# Mutations in a minibinder against a halobacterial glycosyl hydrolase

The starting design is a 70-residue minibinder whose three helices gather around a proline-rich loop on its target, a glycosyl hydrolase from Halobacteria. All structures and binding effects described here are computed, and none has been measured.

Target: MFAALSDRVLSLSDGVSEFLVGEDVQCVAAGDRGAFAGTDDAVYRLRDGGAERVFEPDVEFVTALCVTPEFVFAGTEPSRVYRSRDGETWTACEGLSDLESSGEWSFPPRPDTHHVRWIQSVPDAERLYVAIEAGALVRSPDAGESWTDRVSEHPFDTHTMAVPASNPERAYAAAGDGFYVTADGGESWMPRESGLSETYCWSVAVRDDDQDALAVSSATGPQTAHTPATADATVSFWGDGWHEWTAGLPDRLLAPSLLATPDEWYALTDSALYAAPARGERWRPVREWDAPRQRPNGLVR

Starting design: RRMSYRELLEYLEDRLERYGDSNPYKRELLEDALEFVRDWGRDKGIDEDMEDMSDEDYDELMDLLRENFR

A model of the two together, with the target as the first chain:
């Protein structure tokens, strides 16, 4: 199990080990092809005992990663997608900038910027969702060889996504503009934030065996999610509606990164990894560290 | 290219006018960013009518915006 904080990567499999300390860590992903982290200038392969720099794209940041059975994908700032079969040789996935919506991609707080925030695979196919934060949610049917542009009622500011293996047509988007569900592989989207106390959504997790077994981390806005001085994020679970799920978590949370496994739910905070055996049960710390407050940027197994 | 402090405020105000009526979430995001930049400039003692933000101050502000408005 690997965790990304904004200044390091943690290995949490056997106690706590730290890598890339002092690097600007943006994202982490894992799957059959290995575990990887993205920083301001590189992709690193994560292994027992360390990290190896494997890709140096000419970009400002590596902002998203995704591991599929066939490829490792890297998303960047400015918005580009790269893929690799072996994590050593990387090629650009062309055509993303040819999408009609690309002329409108802009991350409003910073001049003339746009970036890939998330890459989500669909377990049954080569299909991808690619989130351009505050811009577009686009798709590929063919592992980045071609692209389908955003639909009219798409999640505008998608941060994270999840796809239950039990229903590959279903996807969830935790977005700055709310929580969204598709039941048709992203052809249309429905809001599902009604009943959430806080609708700036950051991390979503779903059980592979139950498409309704959901959790989300959220806040009132980006500063209450990500700024240590104003942090006040929360966690909720779906159970015939949204329910708050904070018993055992500390107060004044930075928005946690969530992970669902067959056995447990996990919440990564700035200071500990928490676990719970079922939705709504009390969170307990299972790994702890003493470090400055750093934002959770991903949790993968 | 780096912007002056005043150029940055004008950029954000123009984006707010352009997007604010058509996208309520983008409007809220821009309003929050404007407030953040104004508060930061006040804390730094930067006059919004002066183009005197150092390269270091500009880079710090861009990092803070990236960290706070993910």
């Amino acid at each position: 199990m690997f965790a990304a904080l904004s200044d390091r990567v943690l290995s949490l499999s056997d106690g706590v080990s730290e890598f890339l300390v002092g690097e600007d860590v943006q994202c982490v992903a894992a799957g059959d092809r290995g575990a990887f982290a993205g920083t301001d200038d590189a992709v690193y392969r994560l292994r027992d005992g360390g990290a190896e720099r494997v890709f140096e794209p000419d970009v400002e940041f590596v902002t998203a990663l995704c591991v599929t059975p066939e490829f490792v994908f890297a998303g960047t700032e400015p918005s580009r997608v790269y893929r690799s079969r072996d994590g050593e040789t990387w090629t650009a996935c062309e055509g993303l900038s040819d999408l009609e919506s690309s002329g409108e991609w802009s991350f409003p707080p910073r001049p003339d910027t746009h970036h890939v925030r998330w890459i989500q695979s669909v377990p049954d196919a080569e299909r991808l969702y690619v989130a351009i934060e505050a811009g577009a949610l686009v798709r590929s049917p063919d592992a980045g060889e071609s692209w389908t542009d955003r639909v009219s009622e798409h999640p505008f500011d998608t941060h994270t996504m999840a796809v239950p293996a039990s229903n590959p047509e279903r996807a969830y988007a935790a977005a700055g503009d709310g929580f969204y569900v598709t039941a048709d592989g992203g052809e249309s989207w429905m809001p599902r934030e009604s009943g959430l106390s806080e609708t700036y959504c950051w991390s979503v997790a779903v059980r592979d065996d139950d498409q309704d077994a959901l959790a989300v981390s959220s806040a009132t806005g980006p500063q209450t999610a990500h700024t240590p001085a104003t942090a006040d994020a929360t966690v909720s679970f779906w159970g015939d509606g949204w329910h708050e799920w904070t018993a055992g978590l500390p107060d004044r949370l930075l928005a946690p990164s969530l992970l669902a496994t067959p056995d447990e739910w996990y919440a990564l905070t700035d200071s500990a990894l928490y676990a719970a055996p079922a939705r709504g049960e009390r969170w307990r710390p299972v790994r702890e560290w003493d470090a400055p407050r750093q934002r959770p940027n991903g949790l993968v197994r | 290219r780096r912007m002056s402090y005043r150029e940055l405020l004008e950029y954000l105000e123009d984006r707010l006018e352009r997007y604010g009526d058509s996208n309520p979430y983008k409007r809220e995001l821009l309003e929050d960013a404007l407030e953040f930049v104004r508060d930061w400039g006040r804390d730094k003692g930067i006059d919004e009518d002066m183009e005197d933000m150092s390269d270091e101050d500009y880079d710090e502000l861009m990092d803070l915006l990236r960290e706070n408005f993910r």

Binder Met3, Leu8, Tyr11, Leu12, Leu29, Leu30, Ala33 and Leu65 enclose the loop's Pro108, Pro109 and Pro111. Beside them, binder Tyr25 hydrogen-bonds to target Asp157, while the binder's C-terminal end lies across target Pro222, Gln223, His226 and Arg295. Each variant is made from the working design, the best so far, and compared with it.

Variant 1. R15D/K26W/R70I replaces three basic binder residues. Arg15 hydrogen-bonds to target Ser106, and Lys26 rests against target Pro108 and Phe156. Arg70 contacts target Trp202, His226 and Arg295 and hydrogen-bonds to Asn297. The combination is predicted to impair binding. Trp26 adds contacts with target Ala134 and Asp157, but binder Tyr25 shifts its packing from target Phe156, Asp157 and Asp177 toward Tyr200 and Pro222. The hydrogen bonds at positions 15 and 70 also disappear, so any of the mutations could contribute.

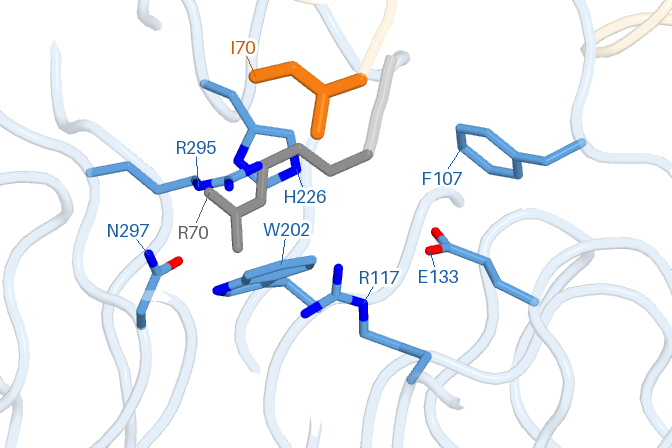
R70I among target Trp202, His226, Arg295 and Asn297, with the old side chain gray, the new one orange and target residues blue. The close-ups each come from a single predicted structure, whose polar contacts are dashed; some don't hold up in repeat predictions, and the text doesn't count them.

Variant 2. L29V shortens a helix 2 leucine that lies against target Pro108 and Pro109. This variant underperforms in silico, and the binder cannot be placed reliably. Valine may be too short to cover the prolines, though there are no dependable contacts to confirm this.

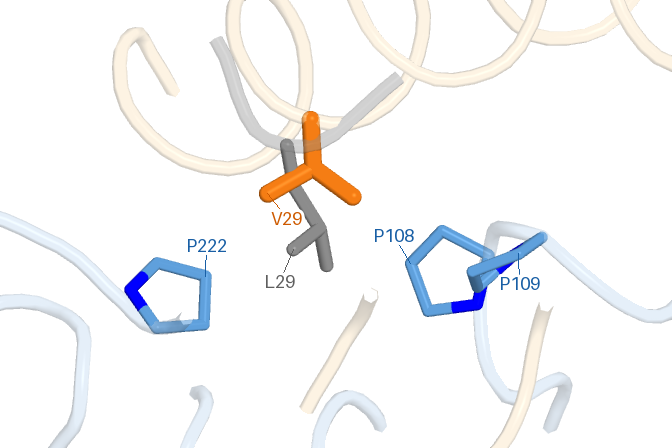
L29V with target Pro108, Pro109 and Pro222.

Variant 3. Y11F/L29I/F69V alters the same leucine and two aromatic residues. Binder Tyr11 touches target Pro111 and hydrogen-bonds to the Asp112 backbone, while binder Phe69 meets target Pro109, Pro222 and Gln223. The set is predicted to be strongly deleterious. No trustworthy binding mode emerges. All three replacements are hydrophobic, which suggests that shape, or the tyrosine hydroxyl, matters beyond simple greasiness.

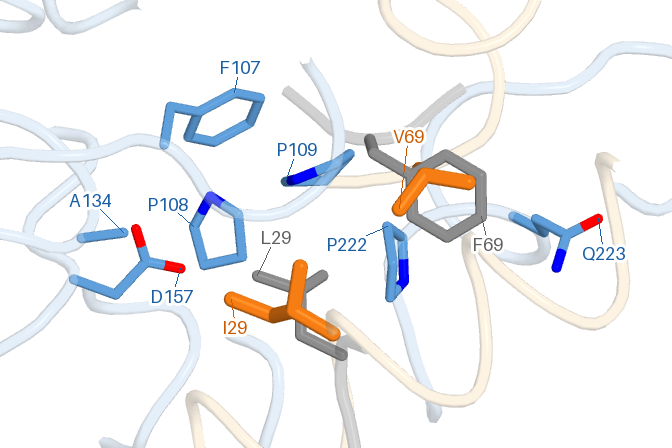
F69V and L29I, overlaid on the earlier design's pose, near target Pro108, Pro109, Pro222 and Gln223.

Variant 4. L29V/F69D/R70N changes the proline-facing Leu29 and Phe69, along with Arg70 beside target Trp202 and His226. It is predicted to destabilize the complex severely, leaving the binder's position uncertain. The loss exceeds that from L29V alone, so the terminal mutations probably add a cost, perhaps by putting a carboxylate where an aromatic ring covered prolines.

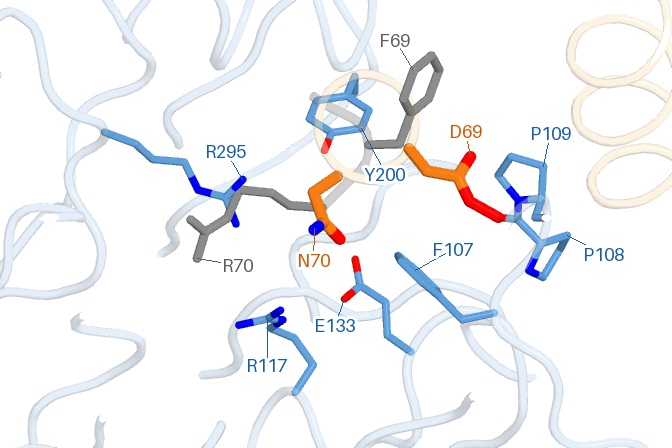
R70N and F69D with target Phe107, Pro109, Arg117 and Arg295.

Variant 5. F69Y/R70F adds a hydroxyl to the ring beside target Pro222 and Gln223, and makes the residue against target Trp202 aromatic. The pair is predicted to diminish binding. Again the complex is too uncertain to read. Adjacent rings might crowd this site, but neither mutation is isolated.

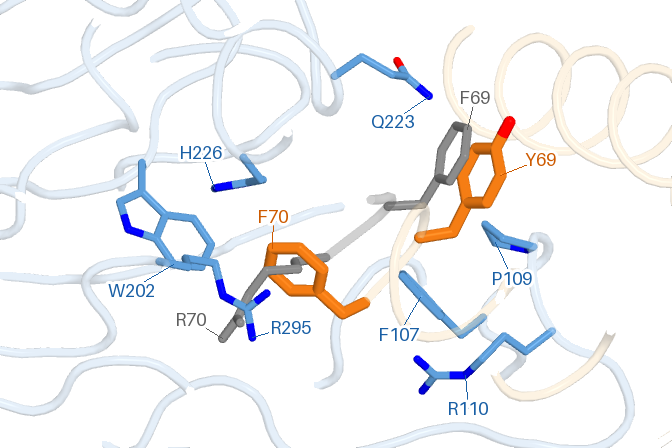
R70F and F69Y with target Pro109, Trp202, Gln223 and His226.

Variant 6. L29Q substitutes an amide for the leucine covering target Pro108 and Pro109. On its own, it is predicted to impair binding greatly, and no reliable placement results. Glutamine plausibly gives up nonpolar contact without gaining a strong polar interaction in return.

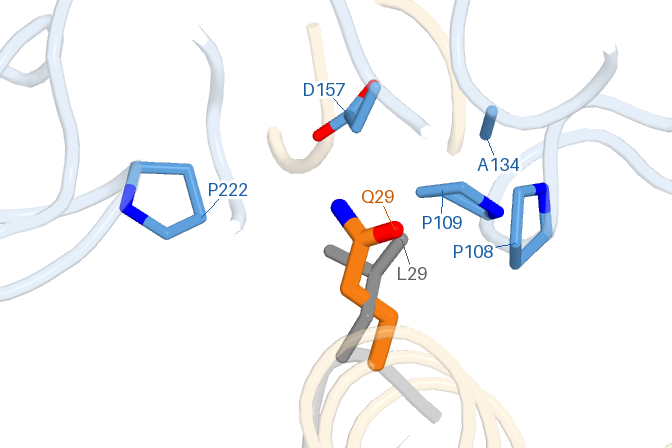
L29Q with target Pro108, Pro109 and Asp157.

Variant 7. K26R/R70I exchanges the lysine on target Pro108 and Phe156 and removes a positive charge close to target Arg117 and Arg295. The effect is predicted to be roughly neutral, so the starting design remains the working design. Arg26 retains only Phe156, and Ile70 keeps the contacts with target Trp202, His226 and Arg295. Relief of charge repulsion may offset the lost hydrogen bonds to target Asn297 and Ser106.

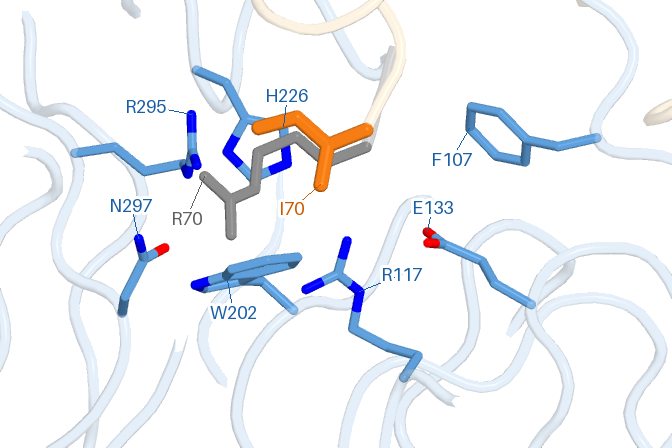
R70I beside target Arg117, Trp202, His226 and Arg295.

Variant 8. L9V/K26Y/R70P changes helix 1's Leu9, which has no persistent target contact, together with Lys26 on target Pro108 and Phe156 and Arg70 near the target arginines. It is predicted to improve binding and becomes the working design. Val9 stays off the interface, Tyr26 keeps the lysine's partners, and Pro70 rests on target His226 and Arg295. The backbone of binder Phe69 gains a hydrogen bond to target Arg110. Aromatic packing at 26 and a stiffer, less positive terminus may both help, although variant 7 suggests that removing the charge does not guarantee a gain.

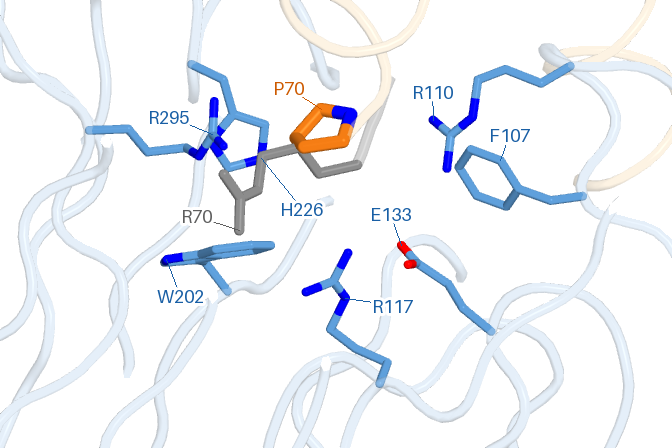
R70P near target Arg110, His226 and Arg295.

Variant 9. Y26T/L29I/N68E replaces Tyr26 and Leu29, which together cover target Pro108, Pro109 and Phe156, and helix 3's Asn68, which hydrogen-bonds to target Thr227. These mutations are predicted to be deleterious. Glu68 bonds to both target Gln223 and Thr227, but Thr26 only grazes its partners, and Ile29 trades target Pro108 for Pro222. The extra hydrogen bond apparently cannot pay for thinner packing along helix 2.

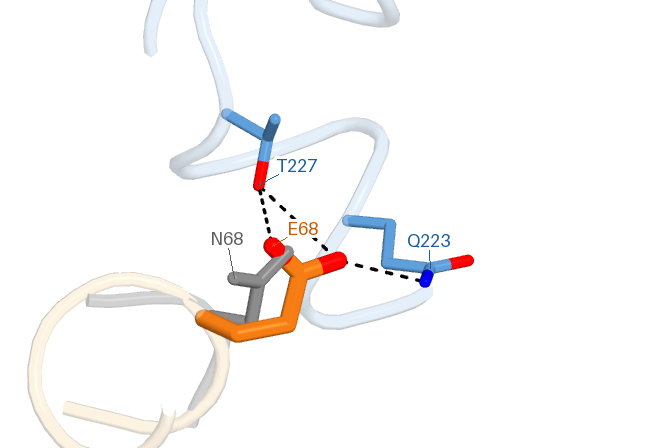
N68E beside target Gln223 and Thr227.

Variant 10. L8F/F69V enlarges the helix 1 residue on target Pro111 and shrinks the one now touching target Phe107, Pro109 and Pro222. In silico, it underperforms by a wide margin. Phe8 still meets Pro111, whereas Val69 loses Phe107 and the backbone hydrogen bond to target Arg110. That points toward the missing ring at 69, consistent with variant 3, though L8F may share the blame.

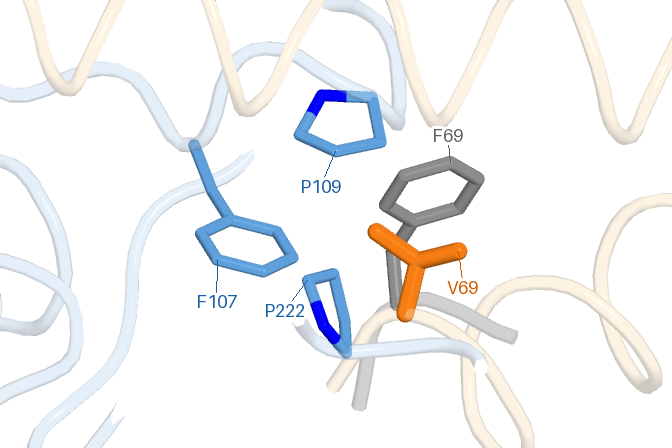
F69V with target Phe107, Pro109 and Pro222.

Variant 11. L29K puts a long, positive side chain in place of the leucine on target Pro108 and Pro109. It is predicted to destabilize the complex. Lys29 forms a salt bridge with target Asp157 but leaves Pro109, and binder Arg15 loses its hydrogen bond to target Ser106. Here the ion pair seems to be worth less than the contacts surrendered.

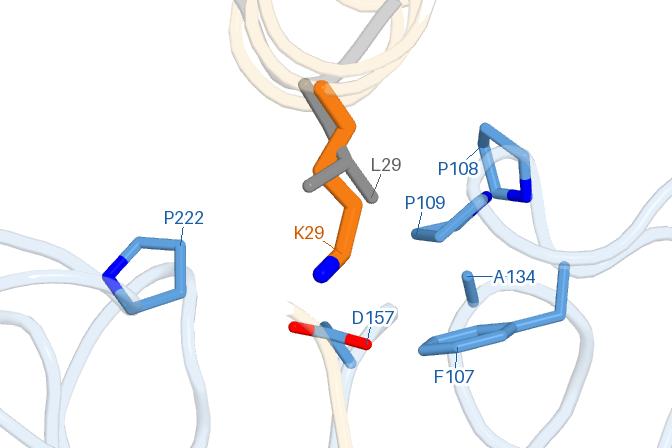
L29K near target Pro108, Pro109 and Asp157.

Variant 12. L12T/R15Q alters helix 1, where Leu12 now only brushes target Pro108 and Arg15 bonds to target Ser106. The pair is predicted to boost binding and is carried forward. Thr12 touches the loop lightly, Gln15 lies against target Pro108, and binder Tyr11 gains both Pro108 and Pro109. Binder Val37 also reaches Pro109, which binder Leu29 and Phe69 release, while binder Tyr26 leaves Pro108. The smaller side chains may let the loop settle closer to helix 1.

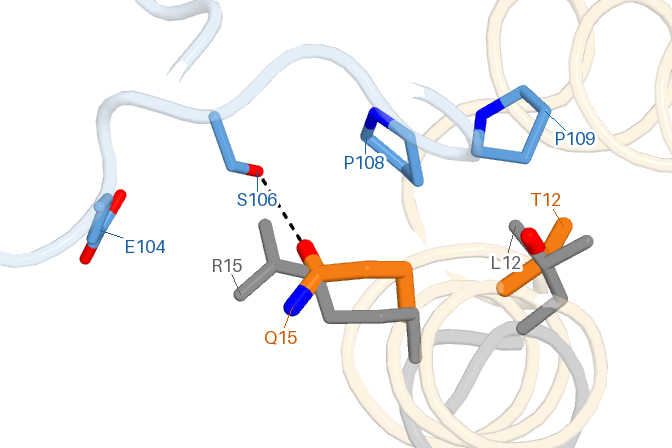
R15Q and L12T beside target Ser106, Pro108 and Pro109.

Variant 13. L8E/L65H/R66F changes Leu8 on target Pro111 and two helix 3 residues, Leu65 on target Pro109 and Arg110, and Arg66 on target Phe61 and Arg110. The trio is predicted to diminish binding sharply. His65 adds a hydrogen bond to the Pro109 backbone, and Phe66 keeps its neighbors without the charge repulsion. However, Glu8 makes no lasting contact, and binder Met3 and Tyr11 lose proline packing. Disruption of the nonpolar enclosure is a likely cause, though no single mutation can be blamed.

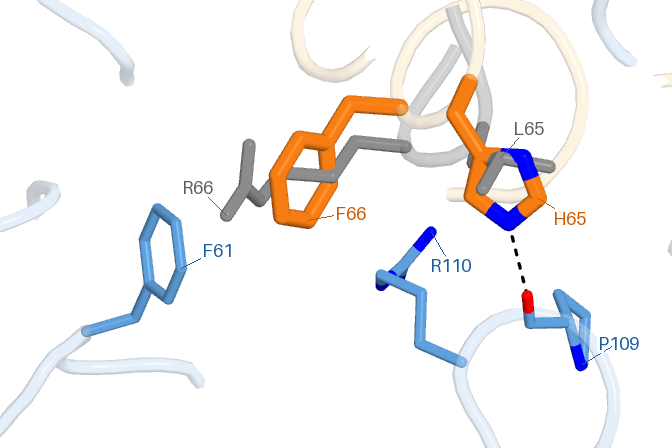
R66F and L65H against target Phe61, Pro109 and Arg110.

Variant 14. L29K is made in the current working design, where Leu29 contacts only target Pro222. It is predicted to be beneficial and is kept. Lys29 retains Pro222 and forms the salt bridge with target Asp157, while binder Leu8 gains target Pro109. Only L12T/R15Q separates this sequence from variant 11. With other residues now covering the proline loop, position 29 can probably pair with the aspartate at little cost in packing.

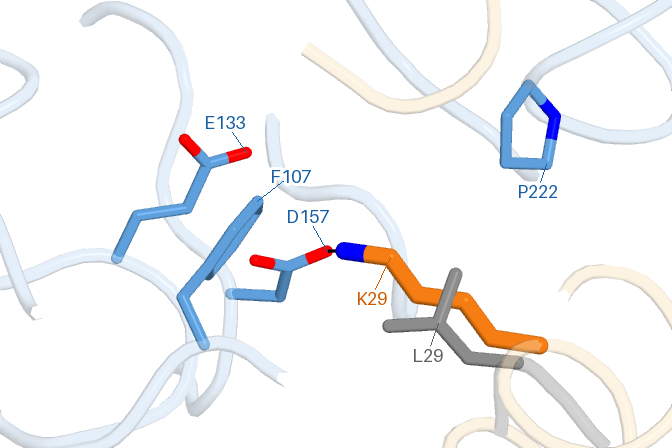
L29K near target Asp157 and Pro222.

The best design is variant 14, carrying L9V/L12T/R15Q/K26Y/L29K/R70P. It far outperforms the starting design in silico, and its interface is predicted with confidence.

Final design: RRMSYRELVEYTEDQLERYGDSNPYYREKLEDALEFVRDWGRDKGIDEDMEDMSDEDYDELMDLLRENFP

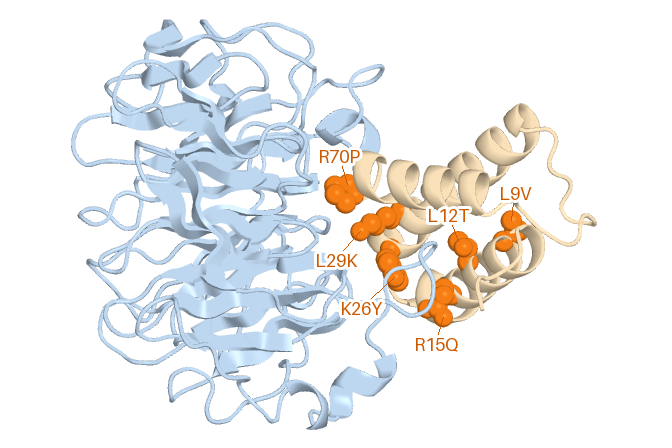
The final complex, with the target pale blue, the binder pale orange and side chains that differ from the start as orange spheres.

Above all, the predictions favor a close, largely nonpolar enclosure for target Pro108, Pro109 and Pro111. Binder Met3, Leu8, Tyr11, Leu30, Ala33, Val37, Met62 and Leu65 supply it, with the smaller Thr12 and Gln15 favored as a pair. Alongside, the modelled interface uses aromatic residues, binder Tyr25 against target Asp157 and Tyr200 and binder Tyr26 against target Phe156. Position 29 favors leucine while it must cover the loop, and lysine, paired with Asp157, once other residues take over that job.

At the C-terminal end, the predictions favor phenylalanine at 69 against target Pro222 and Gln223, and accommodate a compact, uncharged proline at 70 beside target Trp202, His226 and Arg295. They argue against valine or glutamine at 29 and, less directly because the mutations came in groups, against replacing Phe69, shrinking residue 26 or charging residue 8. Added hydrogen bonds and salt bridges are expected to help mainly when the packing around the prolines survives.